Mutating a nanobody against a bacterial Ig-like domain

The starting design is a nanobody modelled against one face of a bacterial Ig-like domain-containing protein from a marine sediment metagenome. Every structure here is computed, and each effect on binding comes from calculation rather than experiment.

Target sequence: MAITSNLAGPSFQDAPAWERIVTQIWATGDGHAEQSQTVNINGILQKIVLKASSVTGNPTVTLTIDDNGDNEIFNSGAKADGATYTFSVYEPISGIMKIAVDPSADPGGSSQTLTVVITLRGIR

Starting nanobody: QVQLVESGGGLVQAGGSLRLSCAASGITDDILMLGWYRQAPGKERELVAGIILNDGGLYYADSVKGRFTISRDNAKNTVYLQMNSLKPEDTAVYYCAAIPDMDDKKTYWGQGTQVTVSS

This is the structural model for those sequences.
């Protein structure tokens, strides 16, 4: 029986912790429509890092994560641009998660870029 | 030191194609995105397309989605912009750019290459 191939793949010892990085970008003139991406994770989400660049429009960014059943399992609240925020959580998750970021305003300025980098960390 | 050198610009008729190249050197691990900006006469420079270096994510401005494709050859440290179905409003100087992931660092710019689309 090849059951061990599901648990003991080449990196089983090296894979009990996991990390996913998701990046979203708005340029001056894009507006501020919410952007979302999906990630496929099975495990326990334990750390979320939200990093937003500094731009002239001074938007807030709100990070939400929905589980596979469309339940909101995390909401950062509005966070100012130009900073890094960390959150400790304990969320058992399985399947496809929706990672969404909603800025409150356009980056503004001239030729600027609001970059929002989300790092998700956990264990399997 | 980050250095960016563009090539591939020129004159093309509407509906035509061009491929821009950007030879990038000195890319450090604090660079978040390699991308293409453009600046038309009388307008501000705008981000057209980008590649996020740490996750491979792609950015396209709405005005170019479906027509332009950004790609990267890591072995040659070269970024390409394939521009198809060109329109006169795509006429601009196109700049390769490297955007750092730190707020206190400036964007690095190439010298620019002219793209002219005639009707």
């Amino acid at each position: 029986m090849a059951i061990t191939s599901n648990l003991a793949g080449p990196s089983f010892q090296d894979a009990p912790a996991w990390e996913r990085i998701v990046t979203q970008i708005w340029a001056t003139g894009d507006g501020h429509a919410e952007q979302s991406q999906t990630v496929n994770i099975n495990g326990i989400l334990q750390k979320i890092v939200l990093k937003a660049s500094s731009v002239t429009g001074n938007p807030t960014v709100t990070l939400t994560i929905d589980d596979n059943g469309d339940n909101e399992i995390f909401n950062s609240g509005a966070k100012a641009d130009g900073a890094t925020y960390t959150f400790s959580v304990y969320e058992p998750i399985s399947g496809i998660m929706k990672i969404a970021v909603d800025p409150s305003a356009d980056p503004g300025g001239s030729s600027q870029t609001l970059t929002v980098v989300i790092t998700l960390r956990g264990i399997r | 030191q980050v250095q960016l050198v563009e090539s591939g610009g020129g004159l093309v008729q509407a509906g035509g194609s061009l491929r821009l190249s950007c030879a990038a050197s000195g890319i450090t691990d604090d660079i978040l995105m390699l991308g293409w900006y453009r600046q038309a006469p009388g307008k501000e420079r705008e981000l057209v397309a980008g590649i996020i270096l740490n996750d491979g994510g792609l950015y396209y401005a709405d005005s170019v989605k479906g027509r332009f494709t950004i790609s990267r050859d890591n072995a040659k440290n070269t970024v390409y912009l394939q521009m198809n179905s060109l329109k006169p409003e795509d006429t601009a100087v196109y700049y390769c750019a490297a955007i750092p992931d730190m707020d206190d660092k400036k964007t690095y710019w190439g010298q620019g290459t002219q793209v002219t689309v005639s009707s």

Residues are numbered sequentially along each chain, not by an antibody scheme. In the binder's CDR1, L32 rests on target T115 and V117, and M33 on target I25. From CDR2, I52 covers target T23 and I25, D55 hydrogen-bonds to the target backbone at T23, and Y59 reaches target I25 and D30. CDR3 meets target K51, S53 and S54, and the framework meets target A27, S110 and S111. Each variant mutates the parent, meaning the best binder so far.

What happens with D55E in CDR2 and I99F and D101N in CDR3? The modelled interaction gets weaker, and the starting design stays. Binder D55 bonded to target T23, I99 grazed target T113, and the backbone of D101 bonded to target K51. The variant cannot be placed reliably, so their fate is unknown.

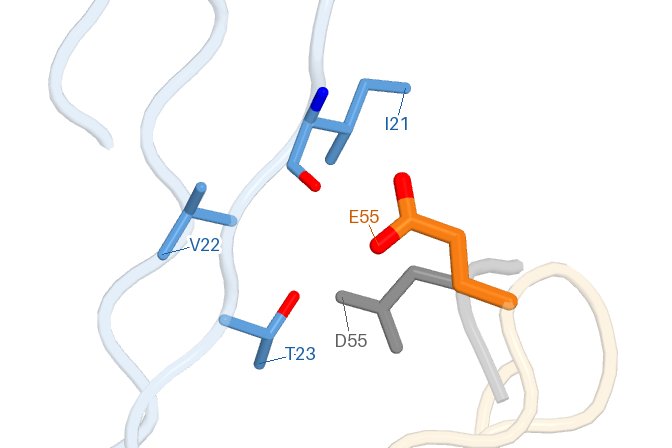
D55E overlaid on the parent's pose near target I21, V22 and T23, with the old side chain gray, the new one orange and target residues blue. Throughout, dashed lines are the polar contacts of just the one model drawn; the description keeps to bonds found in a majority of the models.

And D101V alone? Predicted affinity is lower, again with an uncertain pose, and the mutation is dropped. Valine keeps the backbone that bonded to target K51, so the aspartate side chain probably matters too, perhaps by offering negative charge near that lysine.

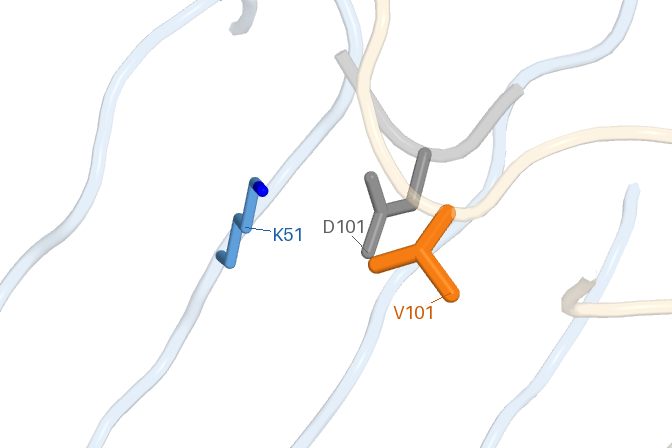
D101V beside target K51.

What does I99Q do? The modelled interaction gets much stronger, and this variant becomes the parent. Where isoleucine only brushed target T113, glutamine lies against it and forms a hydrogen bond. An amide seems to suit this hydroxyl-rich patch, even though binder M33 loses touch with target I25.

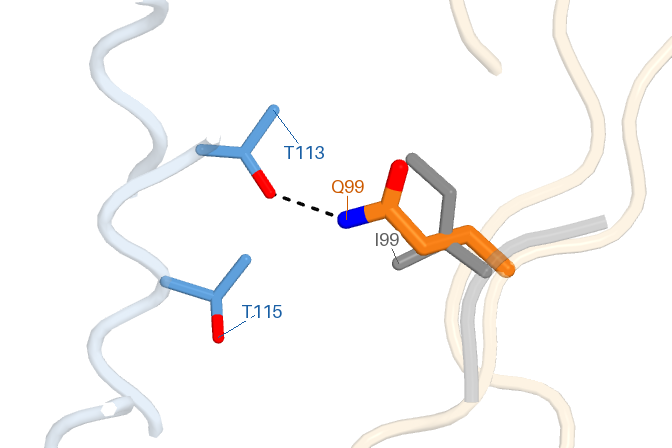
I99Q with target T113 and T115.

How do I52L, N54R and Y59R fare in CDR2? Predicted affinity is much lower, so the parent stands. Binder I52 and Y59 covered target I25, N54 bonded to target T23, and Y59 to target D30. Bulky, charged arginines may suit this partly hydrophobic surface poorly, but there is no dependable pose to check.

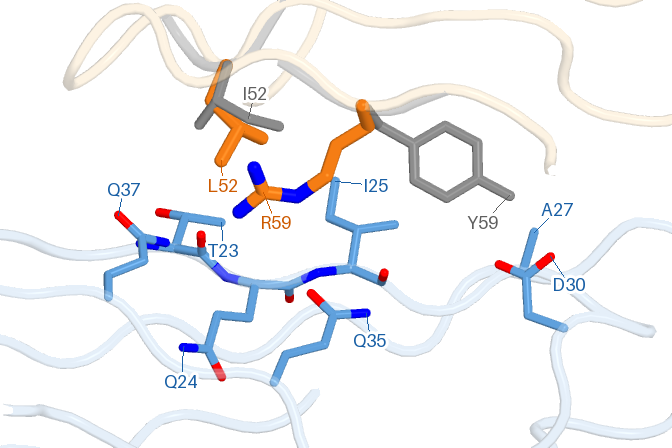
Y59R and I52L overlaid on the parent's pose near target T23, I25, A27 and D30.

What about I52V, D55N and, in CDR3, D104S? The modelled interaction gets stronger, and all three are kept. The smaller V52 holds target T23 but leaves I25, and N55 shifts its hydrogen bond from the target backbone at T23 to I21. Binder S104, unlike the aspartate, settles against target Q112 and T113 and bonds to the latter's backbone. Any of these could contribute.

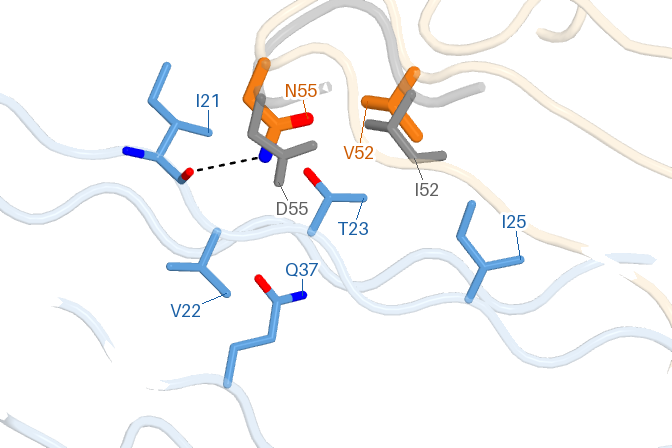
D55N and I52V near target I21, T23 and I25.

Suppose N54I is joined by K106D and T107N in CDR3? Predicted affinity is higher, and these carry forward. Binder I54 turns a glancing contact into hydrophobic packing with target I21. N107 gains a hydrogen bond to the backbone of target S111, as does framework Y37, while position 106 has no lasting contact before or after. The credit cannot be divided.

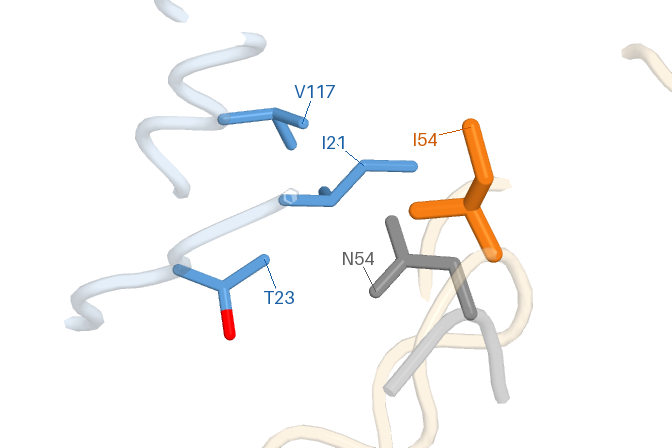
N54I among target I21, T23 and V117.

What follows from L32H, V52I and Q99L? The modelled interaction gets much weaker, and the variant is discarded. Binder H32 adds hydrogen bonds to target T113 and T115, and I52 covers the same residues as valine. Leucine at 99, however, cannot make the parent glutamine's hydrogen bonds to target S53, T113 and T115, a likely cost given the earlier result with I99Q.

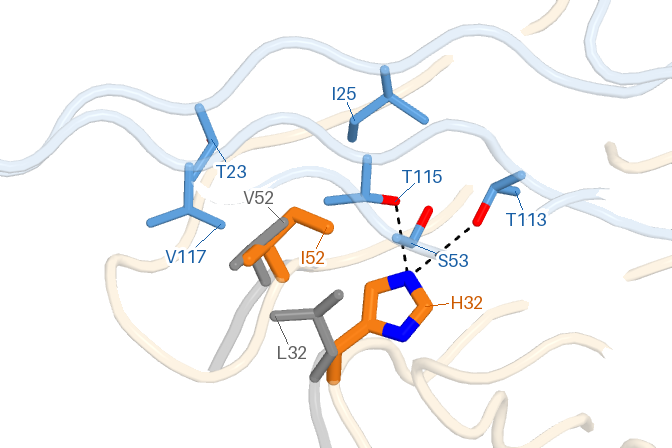
V52I and L32H near target T23, I25, T113 and T115.

How about L32Y, G57T and K105F? Predicted affinity falls sharply, leaving the parent in place. Binder Y32 stays on target T115, and T57 presses on target T23, which glycine only skimmed. In CDR3, F105 loses the lysine's hydrogen bond to target S54 and its contact with T56. Binder M33, V52 and I54 also lose packing, suggesting that the added bulk disturbs the fit.

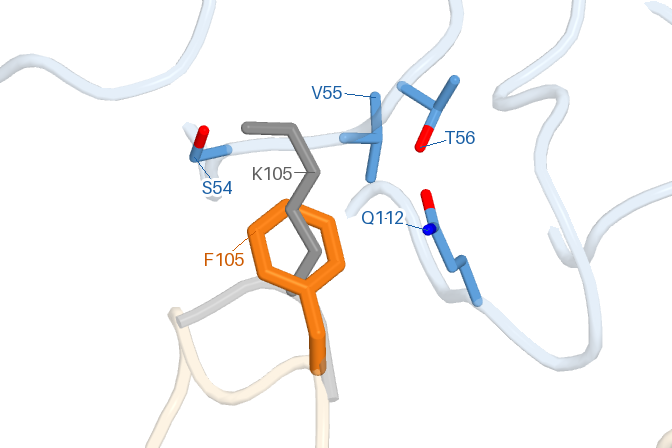
K105F beside target S54, V55, T56 and Q112.

What do G57S, D101S and N107L bring? The modelled interaction weakens, and none is kept. Binder S57 gains a hydrogen bond to target T23. But S101 gives up the salt bridge that D101 makes to target K51 in this parent, and L107 loses the bond to target S111. Those losses plausibly outweigh the gain.

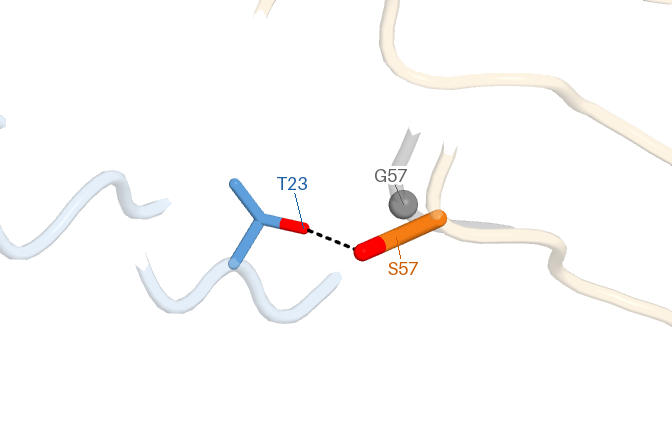
G57S next to target T23.

Where do L32I, I54E and K105V lead? Predicted affinity is lower, so the parent remains. Binder I32 adds contact with target V117, while E54 puts a charge against hydrophobic target I21. V105, like phenylalanine before it, loses the bond to target S54 and the reach to T56. Either of the last two mutations could be costly.

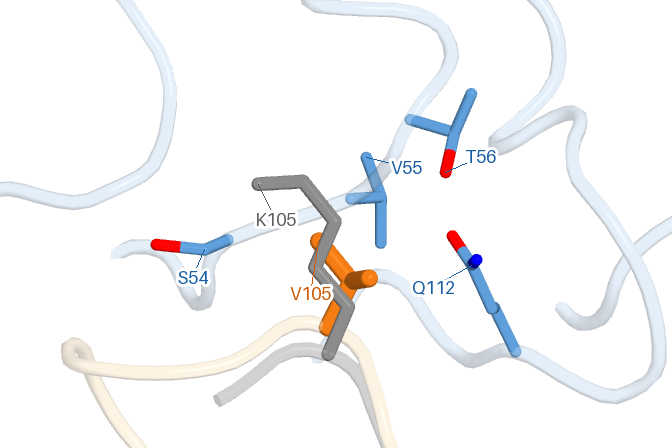
K105V beside target S54, V55, T56 and Q112.

What if V52I comes with N55D and D101S? The modelled interaction is far weaker, and the variant is set aside. Binder I52 keeps the valine's contacts. Aspartate at 55 lacks the amide that can donate a hydrogen bond to the target backbone at I21, and that bond disappears, as does the salt bridge from position 101 to target K51.

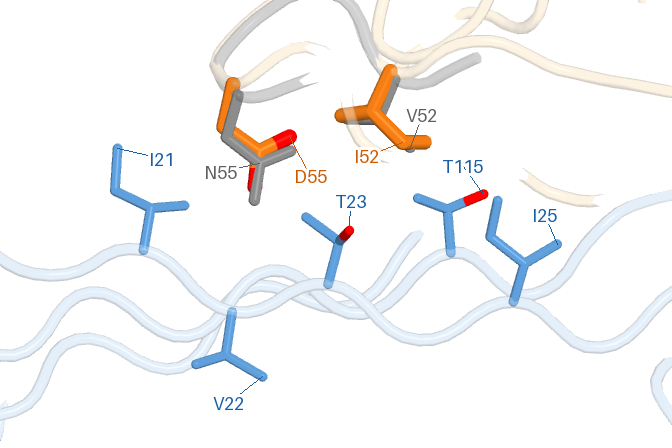
V52I and N55D near target I21, T23 and I25.

And V52I and D101S with M102L in CDR3? Predicted affinity drops, and the parent is unchanged. Binder I52 still covers target T23 and I25, and L102 only brushes target S54, where methionine had no stable partner. The clearest loss is again the salt bridge to target K51.

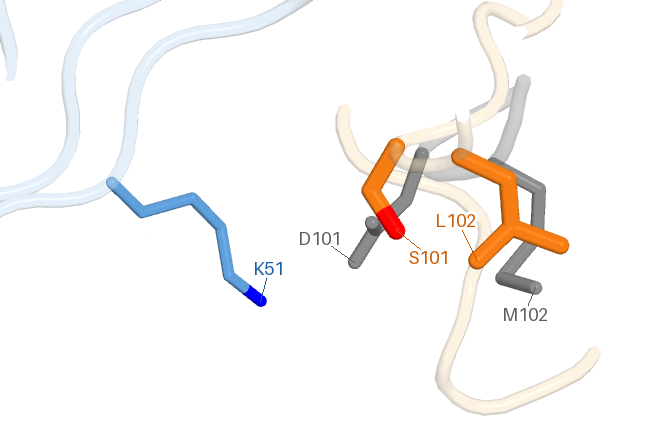
M102L and D101S near target K51.

What is the effect of D29S in CDR1? The modelled interaction is about the same, and the mutation is not adopted. Neither side chain makes a lasting contact with the target, which probably explains the indifference.

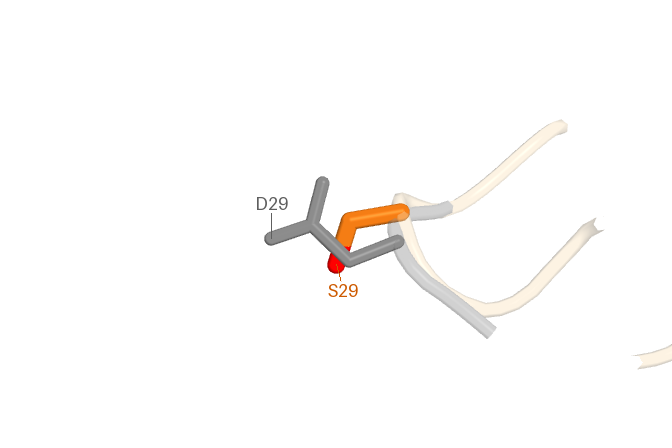
D29S, with no target residue close enough to draw.

How does the binder take M33Q, V52Q and G57P? Predicted affinity is much lower, and the parent stays. Binder Q33 only grazes target I25, where methionine sat firmly, Q52 keeps I25 but leaves T23, and P57 sits loosely by target T23 and Q37. Polar amides may be poor cover for target I25, and proline may constrain CDR2.

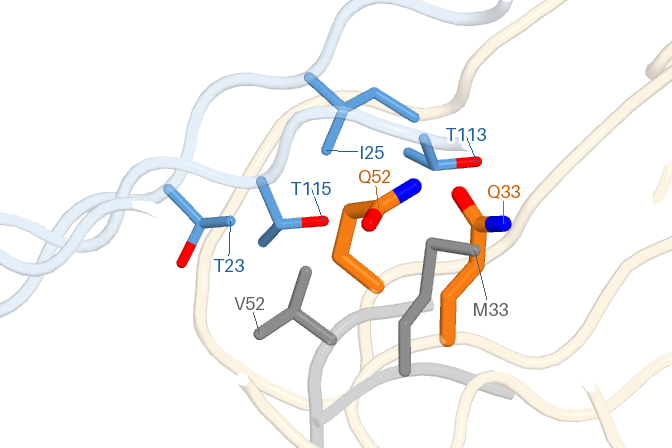
V52Q and M33Q near target T23, I25, T113 and T115.

What comes of Y59R, Q99Y and K105M? The modelled interaction gets much weaker, and all are dropped. The binder loses side chains that hydrogen-bonded to target D30, to the patch around T113, and to S54, respectively. The new pose is too uncertain to show which matters most.

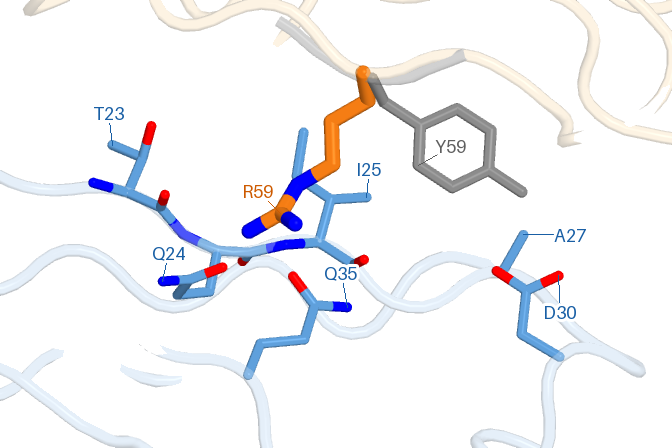
Y59R overlaid on the parent's pose near target I25, A27 and D30.

What about M102L by itself? Predicted affinity is essentially unchanged, so methionine stays. Leucine gains contact with target K51, G82 and A83, while binder K105 loses target Q112. This suggests that V52I, D101S or both caused the drop when they accompanied M102L.

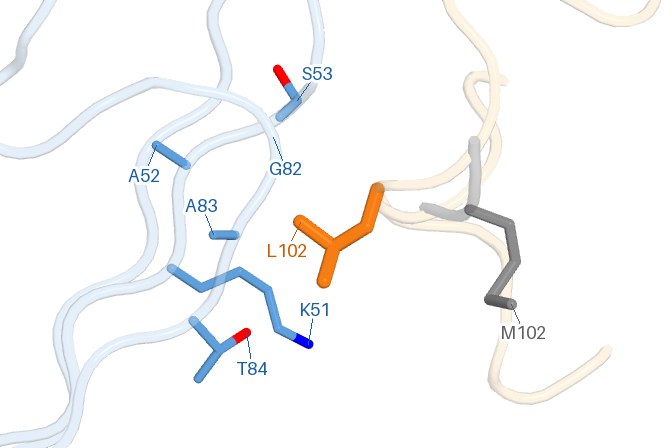
M102L near target K51, G82 and A83.

How does V52I combine with G57S and D101S? The modelled interaction weakens greatly, and the parent is retained. Binder I52 keeps the same partners and S57 bonds to target T23, but the salt bridge to target K51 goes, and binder Y59 loses its packing with target A27 and D30. V52I never appears alone, so its share is unclear.

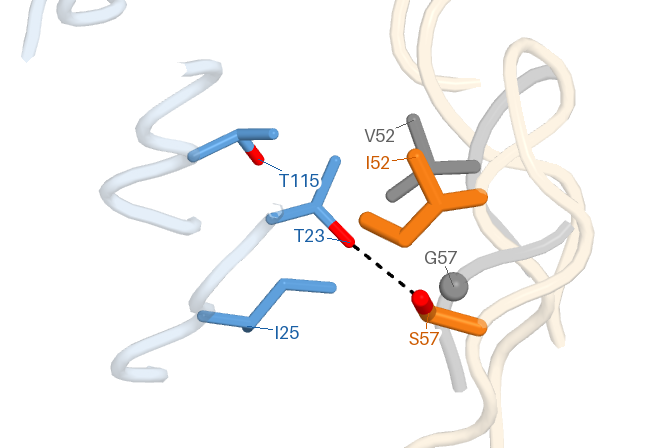
V52I and G57S near target T23 and I25.

What does G57E do alone? Predicted affinity is lower, so glycine stays. Glutamate makes new hydrogen bonds to target T23 and Q37, yet binder M33 leaves target I25 and Y59 loses packing with target A27 and D30. Every replacement of G57 coincides with lost packing elsewhere, so a side chain here may unsettle the surrounding fit.

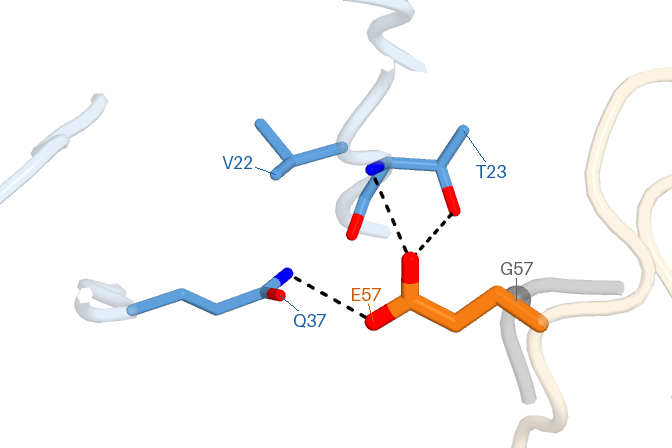
G57E with target V22, T23 and Q37.

The best design overall carries I52V, N54I, D55N, I99Q, D104S, K106D and T107N. Its predicted affinity is much higher than that of the start, and its interface is modelled with confidence.

Final nanobody: QVQLVESGGGLVQAGGSLRLSCAASGITDDILMLGWYRQAPGKERELVAGIVLINGGLYYADSVKGRFTISRDNAKNTVYLQMNSLKPEDTAVYYCAAQPDMDSKDNYWGQGTQVTVSS

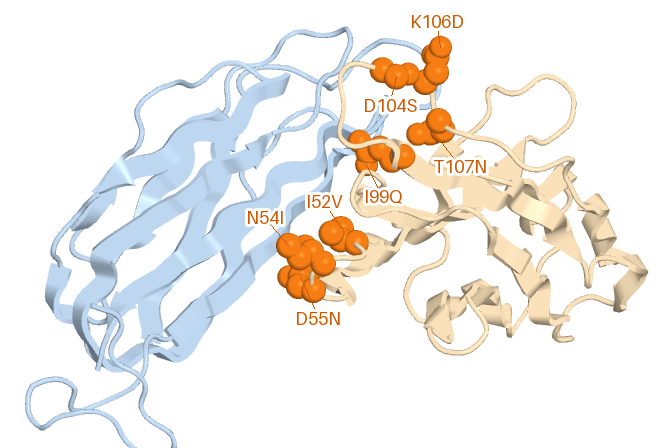
The final complex, with the target pale blue, the binder pale orange and side chains that differ from the start as orange spheres.

Against this target, the predictions favor hydrophobic cover on one side of the site and polar partners on the other. Single mutations give the firmest support to binder Q99, whose amide bonds to target S53, T113 and T115, to D101 opposite target K51, and to glycine at 57. With less direct support, they favor binder M33, V52, I54 and Y59 over the target strand from I21 to A27, with Y59 also bonding to target D30 and L32 resting on target T115. Binder N55 and N107 supply amides to the target backbone at I21 and S111, and the long K105 lies along target S54 to T56. The predictions argue against a hydrophobic residue at binder position 99, losing the charge at 101, shortening 105 or making it nonpolar, and adding a side chain at 57, even one that makes new hydrogen bonds.